# Point mutations in a minibinder against a PTS EIIB type-4 domain

The target is a PTS EIIB type-4 domain-containing protein from Bacillota, possibly represented here by a single domain. Its binding site combines a partly hydrophobic helix with neighbouring loops that carry charged side chains.

Target sequence: MIKVLRVDDRLLHGQVAQSWTSFYHIDKIFIINDEVENDEFSKVTLNLAKPKNVELLFYELAACRDALLDALENDDRVMVIVENFSDAWQLHEILPTIHSINVGGYRNKSDKEAIVLNRFVILRKEDIEICQRLMNKGVKLEIRQIPAEKEQLIDLSEVRHGTG

Starting minibinder, 83 residues: GPSAMEYVEMIKAEYEKKKGEMTPEQRKVMEAVLALAEGPAKKDTAHRRRILFYLLDVVKAGVLTLEELEAGAAAGEKVAASE

Backbone model:
Amino acid sequence: MIKVLRVDDRLLHGQVAQSWTSFYHIDKIFIINDEVENDEFSKVTLNLAKPKNVELLFYELAACRDALLDALENDDRVMVIVENFSDAWQLHEILPTIHSINVGGYRNKSDKEAIVLNRFVILRKEDIEICQRLMNKGVKLEIRQIPAEKEQLIDLSEVRHGTG
Amino acid sequence: GPSAMEYVEMIKAEYEKKKGEMTPEQRKVMEAVLALAEGPAKKDTAHRRRILFYLLDVVKAGVLTLEELEAGAAAGEKVAASE
């Protein structure tokens, strides 16, 4: 079972990841990221403080299909984490039955035309286009740093300018 | 924000503060991880800084994760394969 698909530009960090694993009783975390999978230091370091009784698994984008399809159908409770909306889109194409994506921290500030949704989430133009494509597929995009927060739905009908 | 090298120096400083509270096994793991961190730290990339920030967070939180550090040691010892 895939309990949550999360976009977070810091991947796995601090008590944020621990709160989600506790809330959903996660058995496995899939980090789908080419830079992490190809870097033994990254994998060793991310394992140092993984939640107790949680298996941390790493996949490249091009090699994750079978693992994701198996996670859909087995009884293990899986959290899937990607770093950006482009990767989330590719995963949704593999898993079109996913109807909700959680958005954590995503502060991509390289574009002066970026839209600020809140203090944790800044979308560039290309992110907006991908989010629109996901929503056109019926996917709910909700912002929460931790499960106890109220969901903030991404609403692209209004424009918020980045101040930074 | 801090460069990769600045993060490595912050992590070393934090480790020196905490190492007296660690077991010999935990110190071995931390020193192995720090040795791995120093080699690649000369590549100051966003990916590198992200992982070093996580490591700093782990070391600062040392109170919460002593058993987690021991579990990480086991995972780190599997690094012998270059592939």

At the start, binder helices 2 and 3 cover the target helix around F41, T45 and L48, and helix 3 also reaches the target loop around R10. All structures and binding effects described here are predicted by computation, not measured.

## Trial 1: G76W

Binder G76, in helix 4, has no stable contact with the target. The tryptophan variant scores far below the starting design and cannot be placed reliably on the target. Possibly the glycine position has no room for an indole ring.

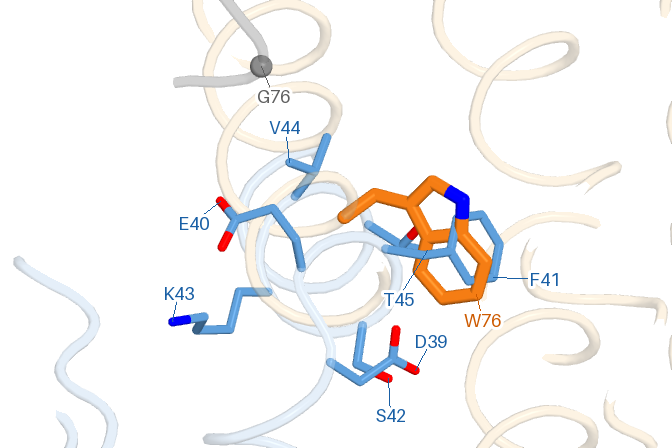
G76W overlaid on the earlier pose near target F41 and V44, with the old residue gray, the new one orange and target residues blue. Dashes in these pictures mark polar contacts in a single prediction; the description keeps to bonds found in a majority of the models.

## Trial 2: E68W

In helix 4, binder E68 only grazes target L48. Tryptophan leaves predicted binding about the same and is not kept. W68 rests against L48 and the pose shifts, so the added hydrophobic contact brings no net benefit.

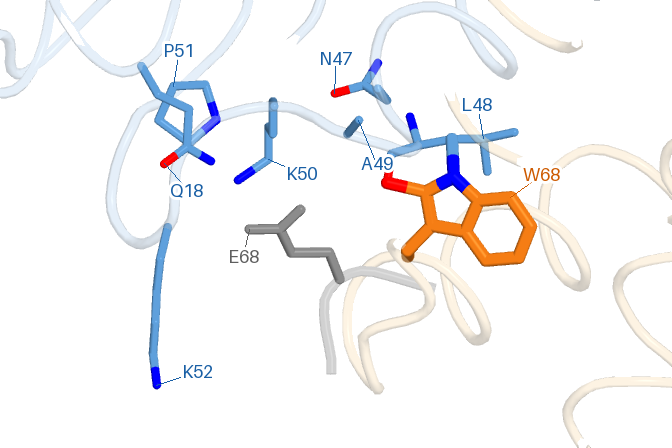
E68W beside target N47, L48 and K50.

## Trial 3: P40Y

Binder P40, in helix 2, makes no lasting target contact. The tyrosine variant outperforms the start in silico and becomes the running best. Y40 lies against target D39 and F41 and hydrogen-bonds to D39. Elsewhere, binder L64 and A75 reach target L48 and V44 respectively, while binder R48, L52 and L55 draw away from F41. A ring tipped with a hydroxyl plausibly suits this pairing of aromatic and acidic neighbours.

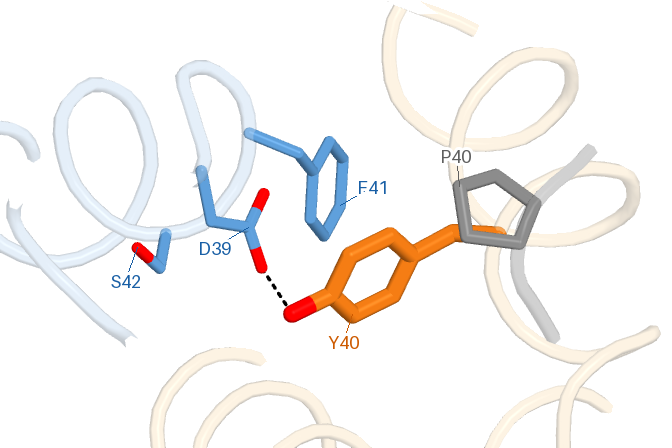
P40Y with target D39, F41 and S42.

## Trial 4: L55P

Binder L55 sits in helix 3 against target T45. With proline, predicted binding is far weaker. P55 still touches T45, although binder Y54 moves its hydrogen bond from the backbone of target L46 to that of R10. Proline lacks an amide hydrogen and probably distorts this central helix.

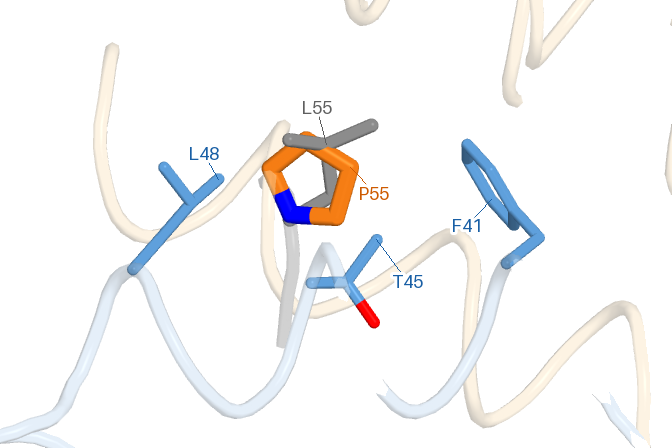
L55P facing target F41, T45 and L48.

## Trial 5: R50P

From helix 3, binder R50 hydrogen-bonds to the backbone of target D9, lies along R10 and L11, and forms a salt bridge with E83. The proline variant scores far below the running best. No dependable pose emerges, and both lost polar contacts and a disrupted helix may contribute.

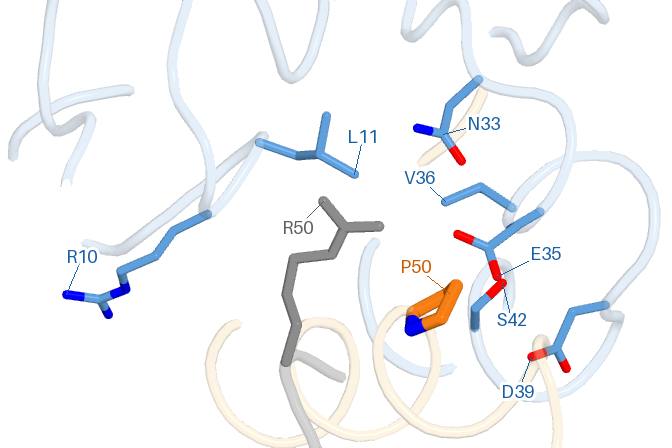
R50P overlaid on the earlier pose near target R10, L11 and E35.

## Trial 6: R50I

Isoleucine replaces the same arginine, the binder's link to target D9, R10, L11 and E83. This variant underperforms by a wide margin in silico. I50 merely brushes R10, and binder F53 loses its own contact with that residue. At this stage the interface seems to depend on arginine's reach and polar bonds.

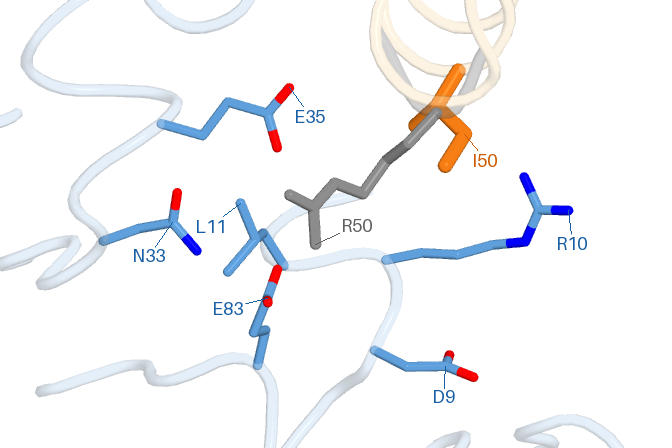
R50I among target D9, R10, L11 and E83.

## Trial 7: L64V

Binder L64, in the loop before helix 4, touches target L48. Valine scores about level with the running best, and leucine stays. The shorter side chain has no persistent target contact, suggesting that this one contributes little.

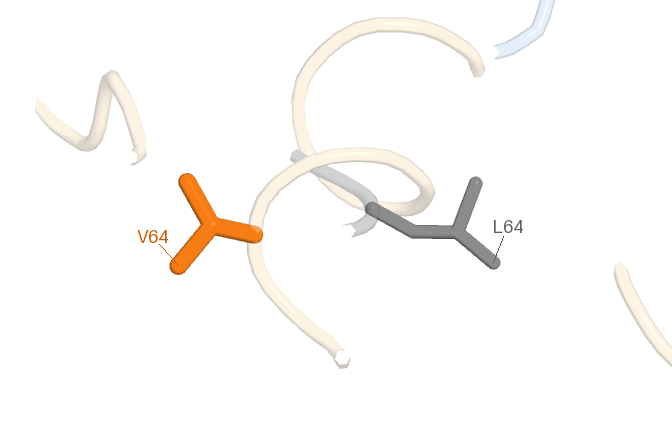
L64V with the old binder overlaid on the new pose and no target residue near enough to draw.

## Trial 8: Y54T

Binder Y54, in helix 3, contacts target L12, H13, T45 and L46 and hydrogen-bonds to the L46 backbone. Predicted binding is stronger with threonine, which is carried forward alongside Y40. T54 touches only T45. Binder V58 gains contact with target L48, while binder L55, L64 and E68 lose contacts. The contacts alone do not explain the gain, though a smaller residue may let the helix sit more comfortably.

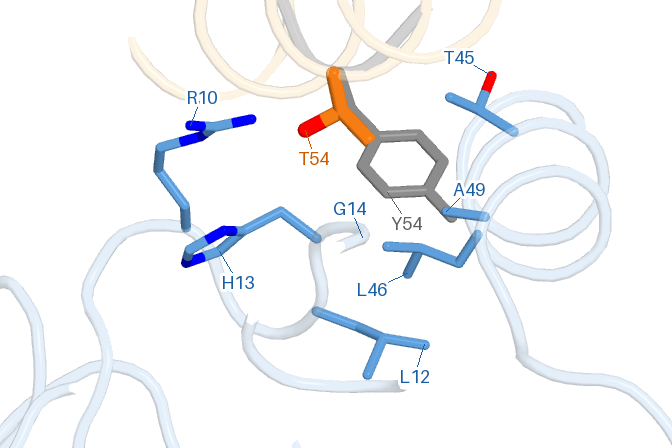
Y54T with target L12, H13, T45 and L46.

## Trial 9: L36W

In helix 2, binder L36 leans on target F41. Tryptophan makes no appreciable difference in silico and is set aside. W36 spreads across target E40, F41 and V44, but broader coverage from this position apparently adds little.

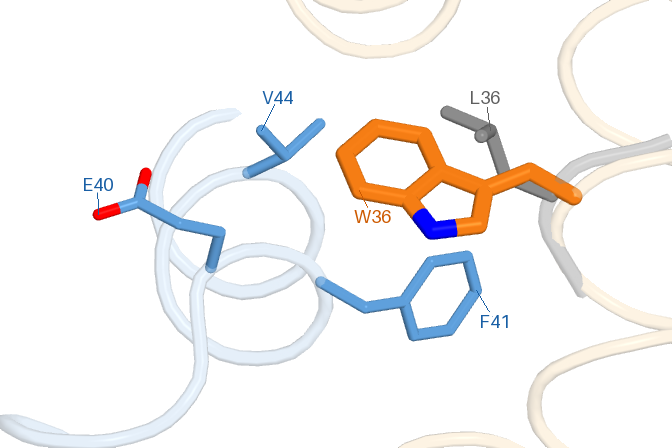
L36W beside target E40, F41 and V44.

## Trial 10: T54Q

Glutamine replaces binder T54, which rests on target T45. The variant scores below the running best. Q54 hydrogen-bonds to the backbone of target L12 and meets H13, T45 and A49. Like tyrosine, it reaches further than threonine yet fares worse, which suggests a preference for a compact side chain.

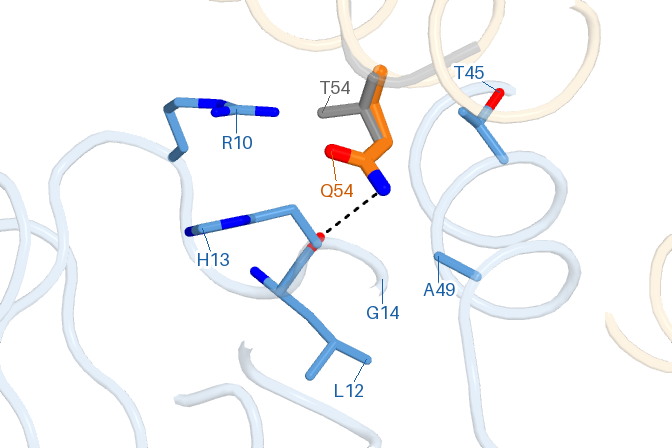
T54Q near target L12, H13, T45 and A49.

## Trial 11: G72L

Binder G72, in helix 4, scarcely reaches target L48. Leucine makes predicted binding far stronger and joins Y40 and T54 in the running best. L72 nestles among target F41, V44, T45 and L48, probably filling a hydrophobic gap that glycine leaves open. Binder I51 also gains contact with target L46, while binder L36 and A37 release F41.

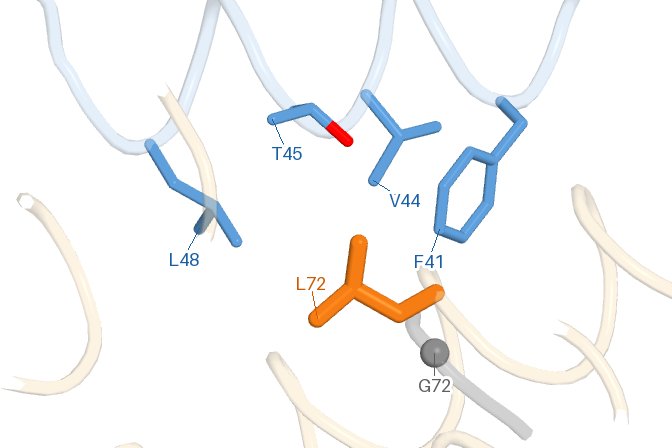
G72L with target F41, V44, T45 and L48, the old binder overlaid on the new pose.

## Trial 12: R50V

Binder R50 still bonds to target D9 and E83 and lies along R10 and L11. Valine performs about equally in silico, so arginine is retained. V50 keeps only the R10 contact, while binder Y40 and H47 gain hydrogen bonds to target S42. The contrast with isoleucine may mean that a binder carrying T54 and L72 relies less on arginine, but both side chain and background differ.

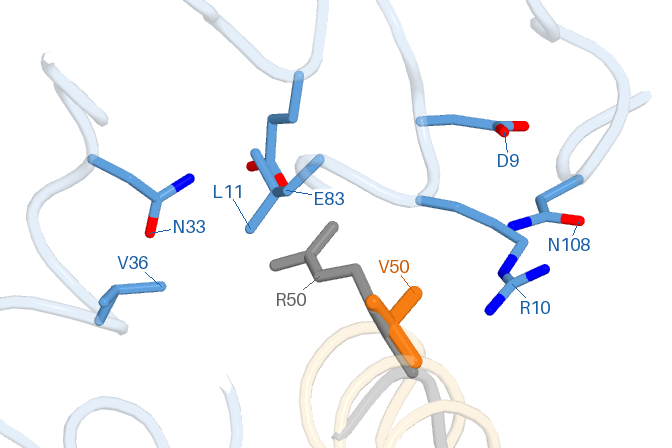
R50V near target D9, R10, L11 and E83.

## Trial 13: Y7D

Binder Y7, in helix 1, makes glancing contact with target R10. Predicted binding is essentially unchanged with aspartate, which is not adopted. Despite its opposite charge, D7 forms no stable contact with R10, probably because it lies too far away.

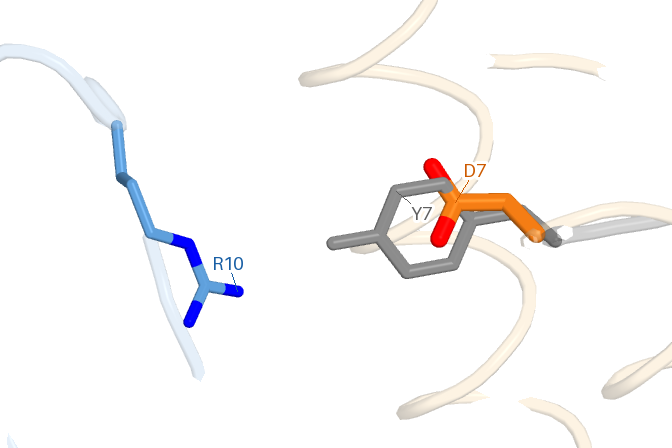
Y7D and target R10.

## Trial 14: L64S

Binder loop residue L64, again touching target L48, becomes serine. The variant roughly ties with the running best, which stands. S64 loses the contact, as valine does, reinforcing the inference that it is dispensable.

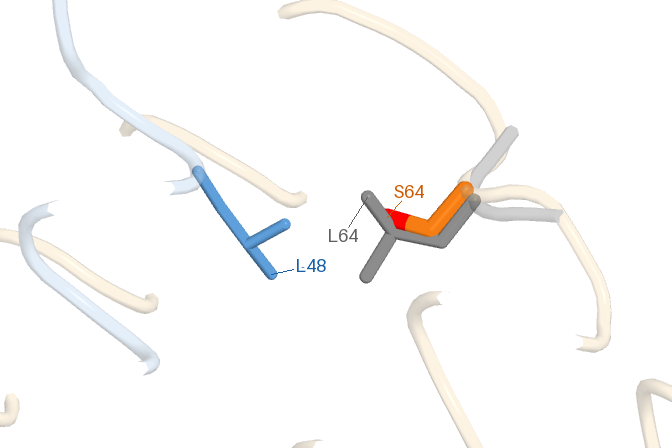
L64S near target L48.

## Trial 15: L72K

Lysine replaces binder L72, which sits among target F41, V44, T45 and L48. The result scores far below the running best. The pose shifts, and K72 instead meets target N47 and K50. Burying a charge in the largely nonpolar patch is probably too costly, so lysine, like glycine, fails to fill it.

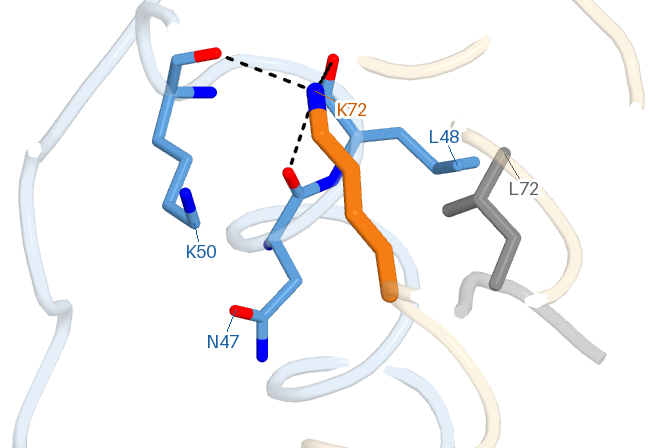
L72K with target N47, L48 and K50, the old binder overlaid on the new pose.

## Trial 16: Y40M

Binder Y40 contacts target F41 and hydrogen-bonds to D39. Methionine gives weaker predicted binding. M40 keeps F41 but loses D39, and binder I51 comes away from target T45 and L46. Together with the original proline, this suggests that nonpolar character alone cannot match tyrosine's ring and hydroxyl.

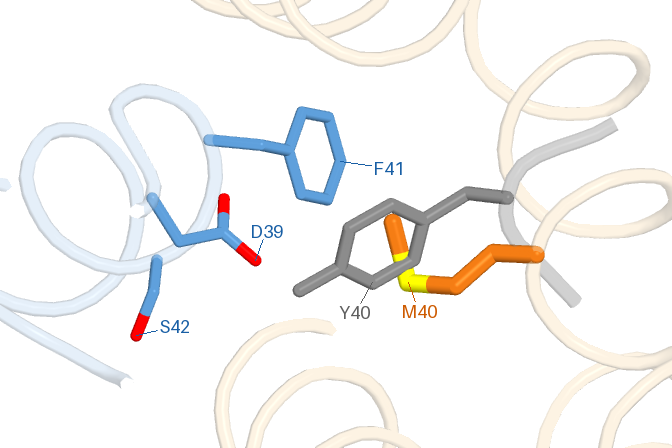
Y40M beside target D39, F41 and S42.

## Trial 17: R50A

Alanine truncates binder R50, the partner of target D9, R10, L11 and E83. In silico, the variant underperforms the running best. A50 touches only R10, and new hydrogen bonds from binder Y7 to target R10 and from binder Y40 and H47 to target S42 do not compensate. Valine's extra bulk may explain why it is tolerated in this same background, though the contacts do not settle that.

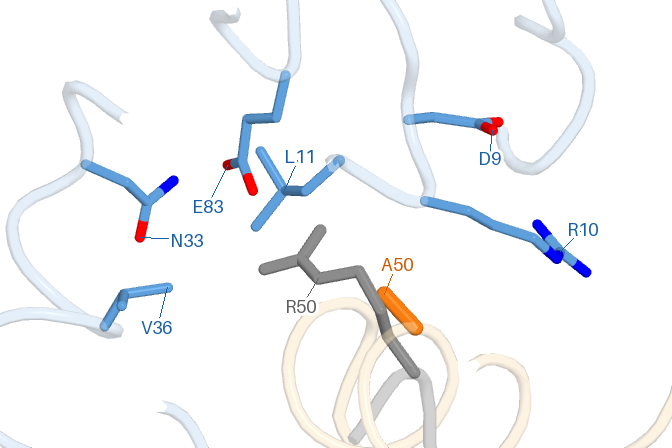
R50A among target D9, R10, L11 and E83.

## Trial 18: L52R

Binder L52, in helix 3, only skims target F41. Predicted binding weakens with arginine. R52 finds no lasting target partner, and binder L64 leaves target L48. These contacts explain little, so the leucine may matter mainly for the binder's own packing.

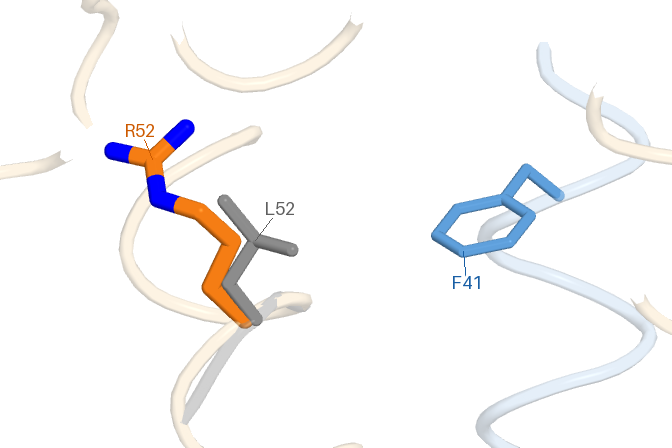
L52R near target F41.

## The final design and what the target favors

The best design combines P40Y, Y54T and G72L. It scores far above the start, and its interface is predicted with confidence.

Final sequence: GPSAMEYVEMIKAEYEKKKGEMTPEQRKVMEAVLALAEGYAKKDTAHRRRILFTLLDVVKAGVLTLEELEALAAAGEKVAASE

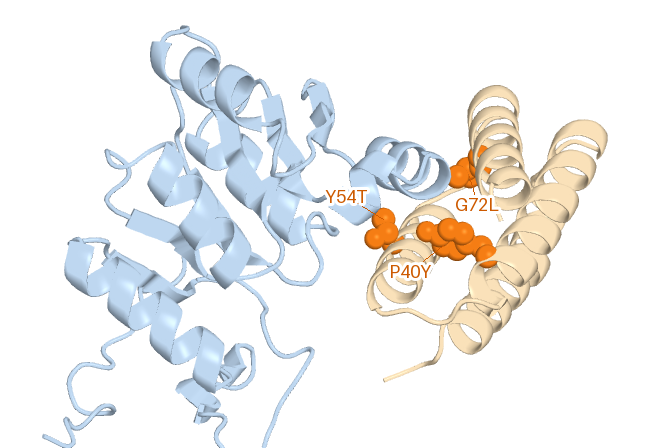
The final complex, with the target pale blue, the binder pale orange and the side chains of Y40, T54 and L72 as orange spheres.

The predictions favor hydrophobic coverage of target F41, V44, T45 and L48. Leucine at binder position 72 gives the largest gain, with I51, L55, V58, A75 and V79 covering the surrounding surface. At position 40 they favor tyrosine, which touches target F41 while bonding to D39. At position 54, compact threonine beats longer side chains that make more contacts.

On the polar side, binder H47 bonds to target D39, and binder R50 to target D9 and E83. Arginine is the safest choice at position 50, although valine matches it in the final background. Binder positions 7, 36, 64 and 68 tolerate the mutations tried, without benefit. The predictions disfavor proline at positions 50 and 55 of helix 3, tryptophan at 76, and a positive charge in place of leucine at 52 or 72.